Mutations of a minibinder against a Bdellovibrionales ferredoxin domain

The starting design was a minibinder of three helices, modelled against a 2Fe-2S ferredoxin-type domain-containing protein from Bdellovibrionales. Nothing here was measured: all structures and effects are predictions.

Target: MPKVIIPQKNMTLDVEVGSNLMQVLLQAGLPVASSCDGDGICSMCRMKISGDVNPPELYEMDSLKRNKCEEGDRLSCQISITQDITVHTKYW

Starting design: SRVDAMIRENRDMMENSPEFSDEGVDMGIDNYKNVAEAKKLSKVVREKFKAGKKELEAVKARRAAAQ

Backbone model:
């Protein structure tokens, strides 16, 4: 099972392949800002992600640019987990 | 709507989750500002985020007063 590694909380989550990152974090009890469900309007669910993940769609890239997100930032609501990843956010 | 629900959920989470960072609240305020200024979005959507920004500013003030 792929793992979501969260150094800021000293947590590691075992998740099913294809799991949505934002939902996994919320189910683990971590506060993550709610998103516009993939409409690309806001970057409220942004996180810094290390590891291989699905590439961003154009609307995600537009949202990240609009909100001046840093290199490596992804919208957690847009991430389908297939391999081990490490996540970091200023929200915690 | 989805936007209305998102704005409500974020306000409630930031109000009720002290473990959510103050920096995160500031990032949310800035995010809503940027959406409110995005001219490719409809006026209805932009006004919702403008009002939502004011709500998060109030949340920030209440969190600061509770410290």
């Amino acid at each position: 099972m792929p793992k979501v590694i969260i150094p800021q909380k000293n947590m590691t989550l075992d998740v099913e392949v294809g799991s949505n990152l934002m939902q996994v974090l919320l189910q683990a009890g971590l506060p993550v800002a709610s998103s516009c469900d993939g409409d690309g309007i806001c970057s409220m669910c942004r996180m810094k992600i290390s590891g291989d993940v699905n590439p961003p769609e154009l609307y995600e890239m537009d949202s990240l640019k609009r909100n001046k997100c840093e290199e490596g930032d992804r919208l957690s609501c847009q991430i389908s987990i297939t391999q081990d990843i490490t996540v970091h956010t200023k929200y915690w | 709507s989805r936007v209305d629900a998102m704005i409500r959920e974020n306000r409630d989470m930031m109000e009720n989750s002290p473990e959510f960072s103050d920096e995160g609240v500031d990032m949310g305020i800035d995010n809503y500002k940027n959406v409110a200024e995005a001219k490719k979005l409809s006026k209805v959507v932009r006004e919702k985020f403008k009002a939502g920004k004011k709500e998060l500013e109030a949340v920030k003030a209440r969190r600061a007063a509770a410290q």

The binder's first helix lay along the target loop containing P31, A33, S34 and C36. The loop after that helix reached target K90 and Y91, and the second helix crossed target I41, C42, M44 and N67. Farther on, binder K40 formed a salt bridge with target D62, and binder F49, in the third helix, rested on target I41. Each round mutated the current lead, the best binder so far, and was compared with it.

Round 1 made N10W/S17N. In the first helix, N10 had touched target A33 and S34 and hydrogen-bonded to the S34 backbone, while loop residue S17 only grazed target P31. The pair came out far ahead in the prediction and became the current lead. W10 kept the backbone bond and spread over target V32, A33, M44 and Y91, whereas N17 still only grazed P31. Covering that hydrophobic patch with a large ring probably drove the gain, although the mutations were not tested separately.

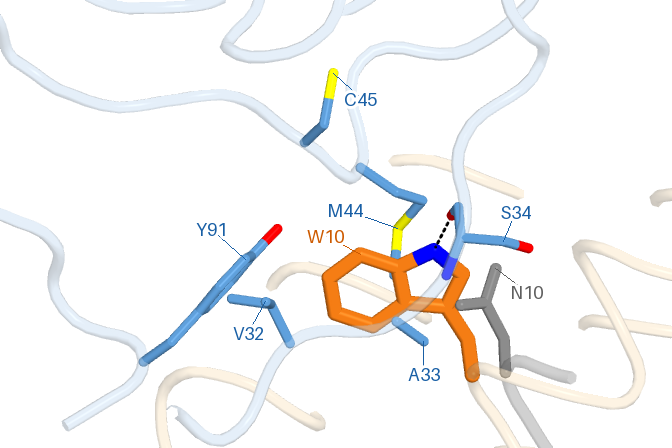
N10W beside target V32, A33, S34, M44 and Y91, with the old side chain gray, the new one orange and target residues blue. In every panel, a dashed line is a polar contact in that particular model; a bond that most other predictions lack is treated as absent in the text.

Round 2 tried F20W/N31D. Loop residue F20 had rested on target P31 and Y91. N31, in the second helix, had touched target S43, M44 and N67, with hydrogen bonds to R46 and the S43 backbone. The variant fell far behind, and the prediction could not place it confidently on the target. A second tryptophan may have crowded binder W10, which already lay against target Y91.

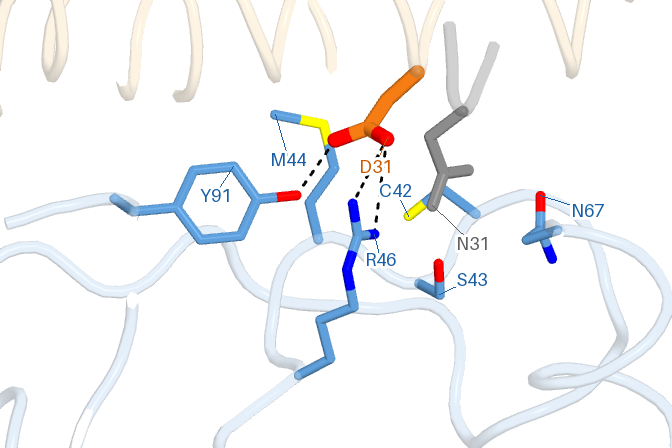
N31D near target S43, M44, R46 and N67.

Round 3 combined E9R/N17K/N31K/L41P. First-helix E9 had hydrogen-bonded to target S34, N17 had grazed target P31, N31 had bonded to target S43 and R46, and loop residue L41 had brushed target I41 and R66. Together these mutations were expected to hurt badly, and no reliable complex emerged. Lysine near the positive target R46 was one plausible cause, and a backbone constrained by proline was another.

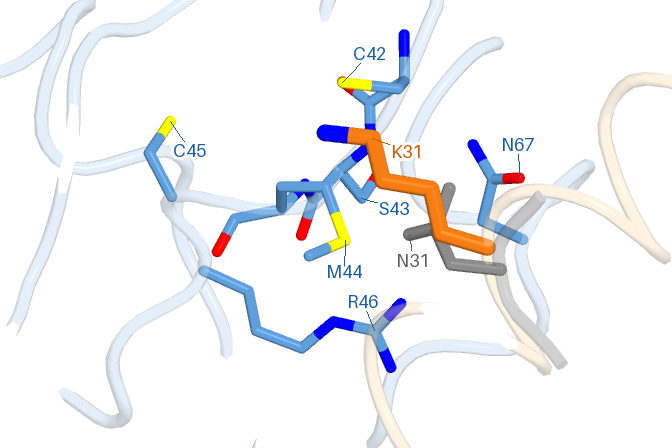
N31K, laid onto the earlier design's pose, near target S43, M44 and R46.

Round 4 made R2S alone, replacing a first-helix arginine that lay against target D37 in a salt bridge. It came out far behind, with its position on the target uncertain. Serine has neither the charge nor the reach of arginine, so this version of the binder may have depended on that link.

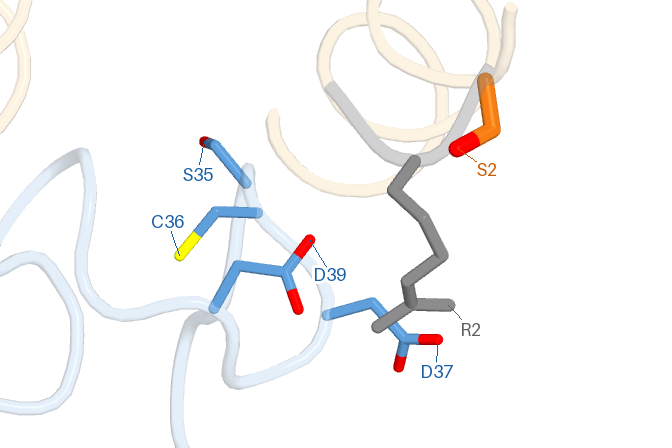
R2S near target D37 and D39.

Round 5 introduced R2K/M6N/E23S/V35I. In the first helix, R2 had paired with target D37, and M6 had covered target S35, C36 and C42. In the second, E23 had formed a salt bridge with target K90, and V35 had sat on target I41 and C42. The prediction put the set far behind. K2 touched D37 without a salt bridge, N6 touched C36 and bonded to the S34 backbone, S23 bonded to the K90 backbone, and I35 kept valine's partners. Binder N31 also lost target S43. The lost charge pairs and reduced hydrophobic cover may have added up.

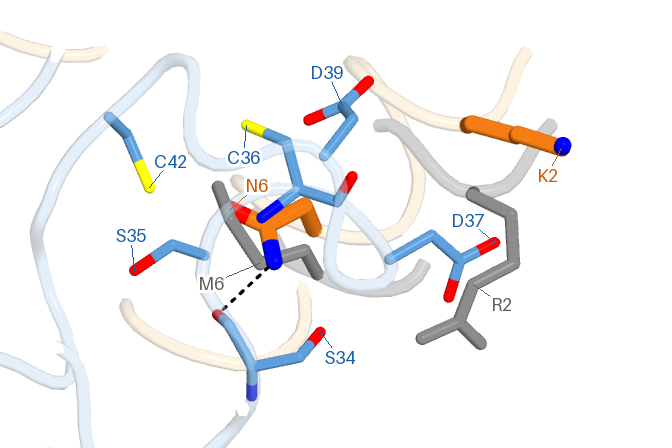
M6N and R2K near target S34, C36, D37 and C42.

Round 6 applied W10H/F20W/E23Q/N31D. W10 had covered target V32, A33, M44 and Y91, and F20 target P31 and Y91. E23 had paired with target K90, and N31 had hydrogen-bonded to target S43 and R46. This combination came out ahead and replaced the current lead. H10 kept target A33 and the bond to the S34 backbone, while W20 spanned target P31, A33, M44 and Y91. D31 lay against target M44, formed a salt bridge with R46 and hydrogen-bonded to Y91. Q23 only brushed target K90.

F20W/N31D had fared badly in round 2, so the difference lay with W10H, E23Q or both. Since either tryptophan could cover target A33, M44 and Y91, the likeliest reading was that the patch had room for only one, and the smaller histidine let W20 in.

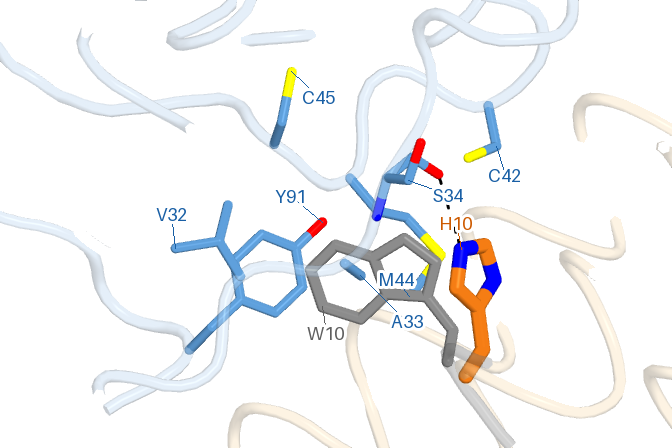
W10H beside target V32, A33, S34, M44 and Y91.

Round 7 tested E19F/S21R/D31A/N34Q. Loop residue E19 had touched target P31 and paired with K9, and S21 had bonded to the target Y91 backbone and touched W92. D31 had engaged target M44, R46 and Y91, while second-helix N34 grazed target N67 and K68. The mutations were expected to hurt greatly, and the model found no convincing placement. Removing the acids that faced target K9 and R46 was a likely contributor.

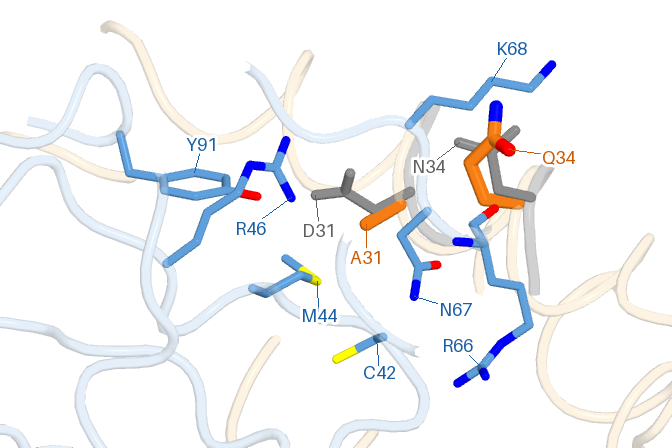
D31A and N34Q, laid onto the earlier design's pose, near target R46, N67, K68 and Y91.

Round 8 made D31L/V35F in the second helix, where D31 had bonded to target R46 and Y91 and V35 had rested on target I41 and C42. This pair landed far behind, without a dependable pose. Leucine cannot make aspartate's polar bonds, and phenylalanine may have been too bulky for valine's place.

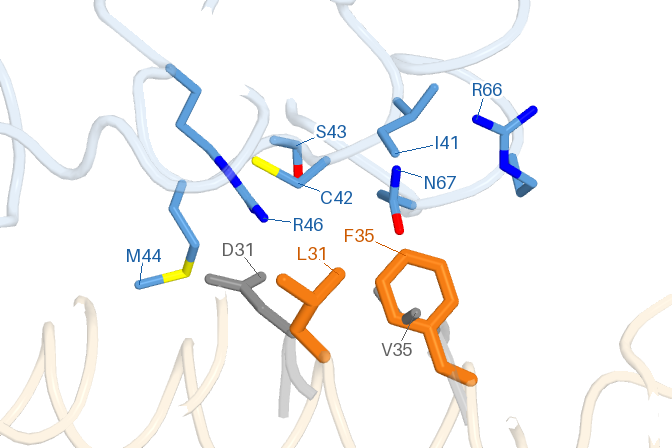
D31L and V35F near target I41, C42, M44 and R46.

Round 9 brought in N17Y/E19T/M27F/L41V. N17 had touched target P31, E19 had paired with target K9, second-helix M27 had lain along target K90 and Y91, and L41 had brushed target I41 and R66. The variant trailed by a wide margin in the prediction, and its placement was unresolved. Threonine removed the charge facing K9, and a rigid ring might have fitted less well than flexible methionine, but neither effect was isolated.

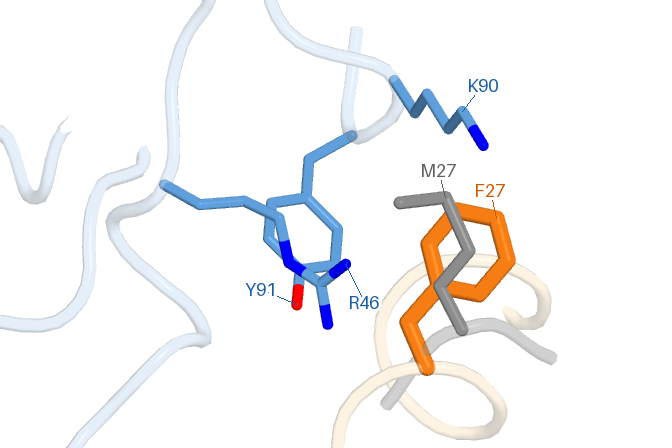
M27F near target R46, K90 and Y91.

Round 10 tried H10V/N17E. H10 had touched target A33 and bonded to the S34 backbone, and N17 had rested on target P31. The pair was expected to hurt severely and gave no trustworthy complex. Asparagine, tryptophan and histidine at binder position 10 had all bonded to that backbone, which valine's side chain cannot do. A new charge beside nonpolar P31 could also have been costly.

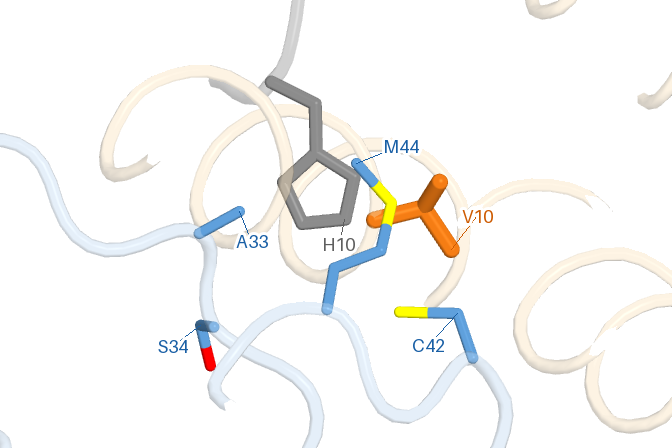
H10V, laid onto the earlier design's pose, near target A33 and S34.

Round 11 made Y32F/A38G. Second-helix Y32 had leaned on target M44, and loop residue A38 on target R66. The variant came out far behind and could not be positioned with confidence. Only a hydroxyl and a methyl group had gone, and the contacts did not explain so large a drop, although glycine may have loosened the loop.

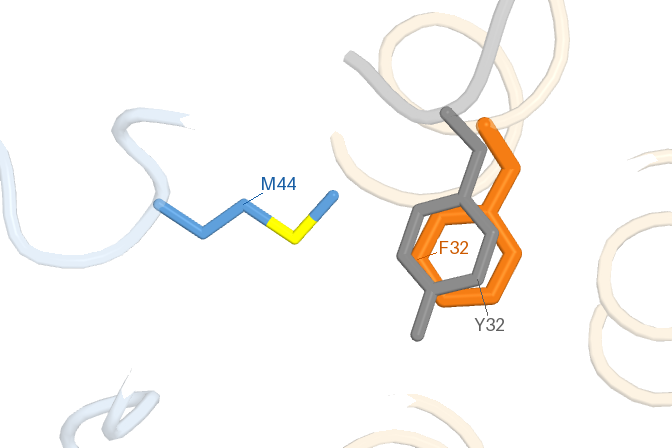
Y32F beside target M44.

Round 12 returned to R2S, now in a lead where R2 showed no consistent target contact. It came out about level, so the current lead stayed. S2 hydrogen-bonded to target D37, and binder M13 gained contact with target A33. Unlike in round 4, the rest of the interface seemed able to manage without the arginine.

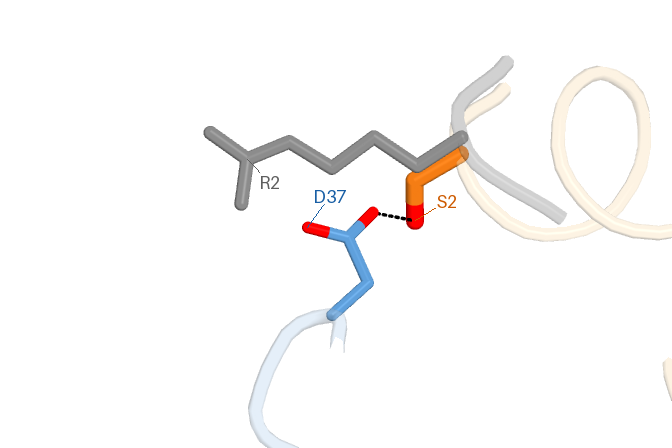
R2S beside target D37.

Round 13 made A38V, at the loop alanine that had touched target R66. This mutation was expected to help and was carried into the current lead. V38 kept that contact, and binder L41 now settled against target I41. The larger side chain probably fitted better along the arginine's nonpolar stem and steadied the loop.

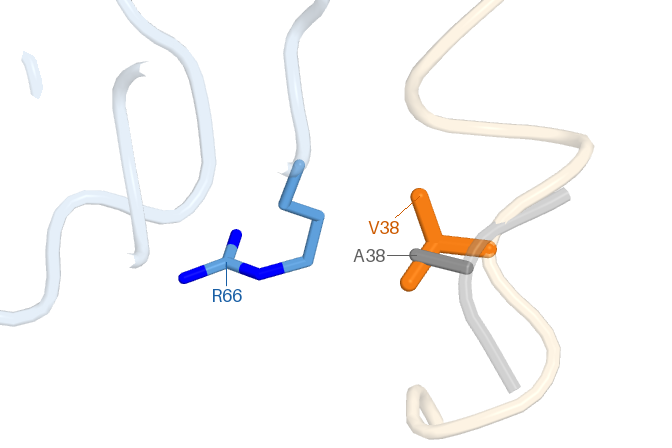
A38V beside target R66.

Round 14 tested A58E in the third helix, where alanine had made no lasting contact with the target. The prediction placed it behind. E58 made no lasting contact either, and binder R2 lost its salt bridge to target D37. Any effect was presumably indirect, and the contacts left it unexplained.

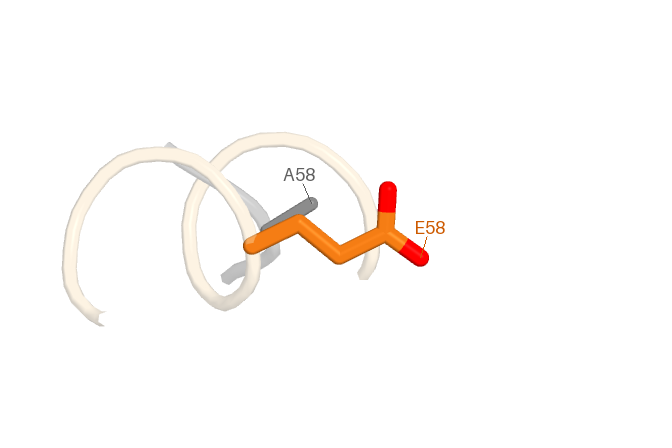
A58E, with no target residue close enough to be drawn.

Round 15 combined W20Y/Q23R/K40L/F49W. W20 had spanned target P31, A33, M44 and Y91, and Q23 had brushed target K90. K40 had paired with target D62 while lying near the like-charged R66, and F49 had rested on target I41. The set finished far behind in the prediction. Y20 reached only P31 and Y91, R23 lay against the positive K90, L40 had no stable target contact, and W49 moved to M44. Reduced hydrophobic cover, charge repulsion and the lost salt bridge could each have contributed.

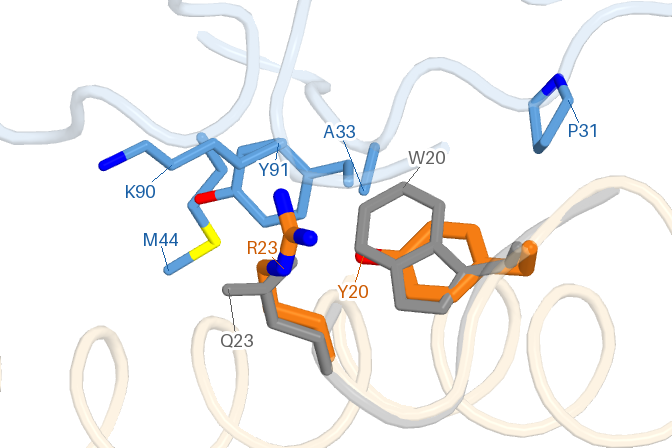
W20Y and Q23R near target P31, A33, M44, K90 and Y91.

Round 16 made R2S in a lead where R2 formed salt bridges with target D37 and D39. It was expected to make little difference and was not kept. S2 only grazed D37, which suggested that these salt bridges added little to this version of the interface.

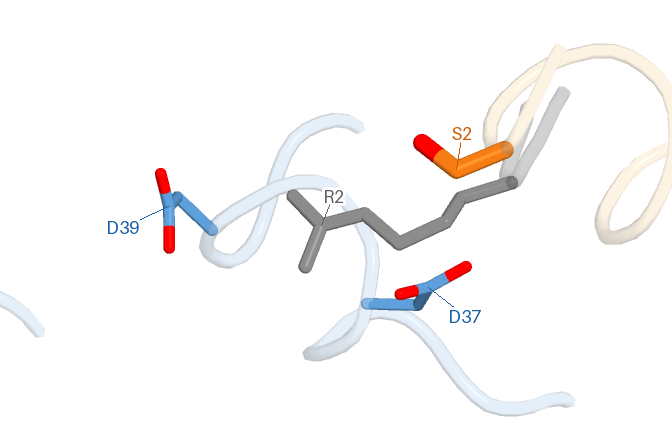
R2S near target D37 and D39.

The best design overall was the lead from round 13, carrying N10H/S17N/F20W/E23Q/N31D/A38V relative to the start. It came out far ahead of the starting design, with a confidently predicted interface.

Final design: SRVDAMIREHRDMMENNPEWSDQGVDMGIDDYKNVAEVKKLSKVVREKFKAGKKELEAVKARRAAAQ

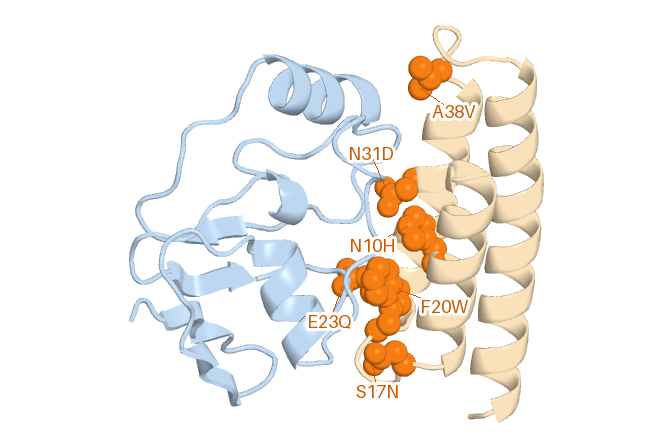
The final complex, with the target pale blue, the binder pale orange and side chains that differ from the start as orange spheres.

The predictions favored a single large aromatic on the target patch formed by P31, A33, M44 and Y91, best supplied by binder W20 with the smaller H10 bonding to the target S34 backbone. They also favored designs with acids at binder positions 31 and 19, facing target R46 and K9, and with lysine at binder position 40 facing target D62, although these were changed only alongside other residues. Valine beat alanine at binder position 38, against target R66. The best design also retained binder S21 along the target Y91 backbone, M27 on target K90 and Y91, Y32 on target M44, and hydrophobic M6, V35, L41 and F49 around target I41. Binder R2 mattered in an early lead but appeared dispensable later.

The predictions disfavored variants with tryptophan at both binder positions 10 and 20, or with valine at position 10, lysine or nonpolar residues at 31, phenylalanine at 35 or glycine at 38, though each of these came with other mutations. Glutamate at binder position 58 was expected to hurt on its own, despite lying away from the target.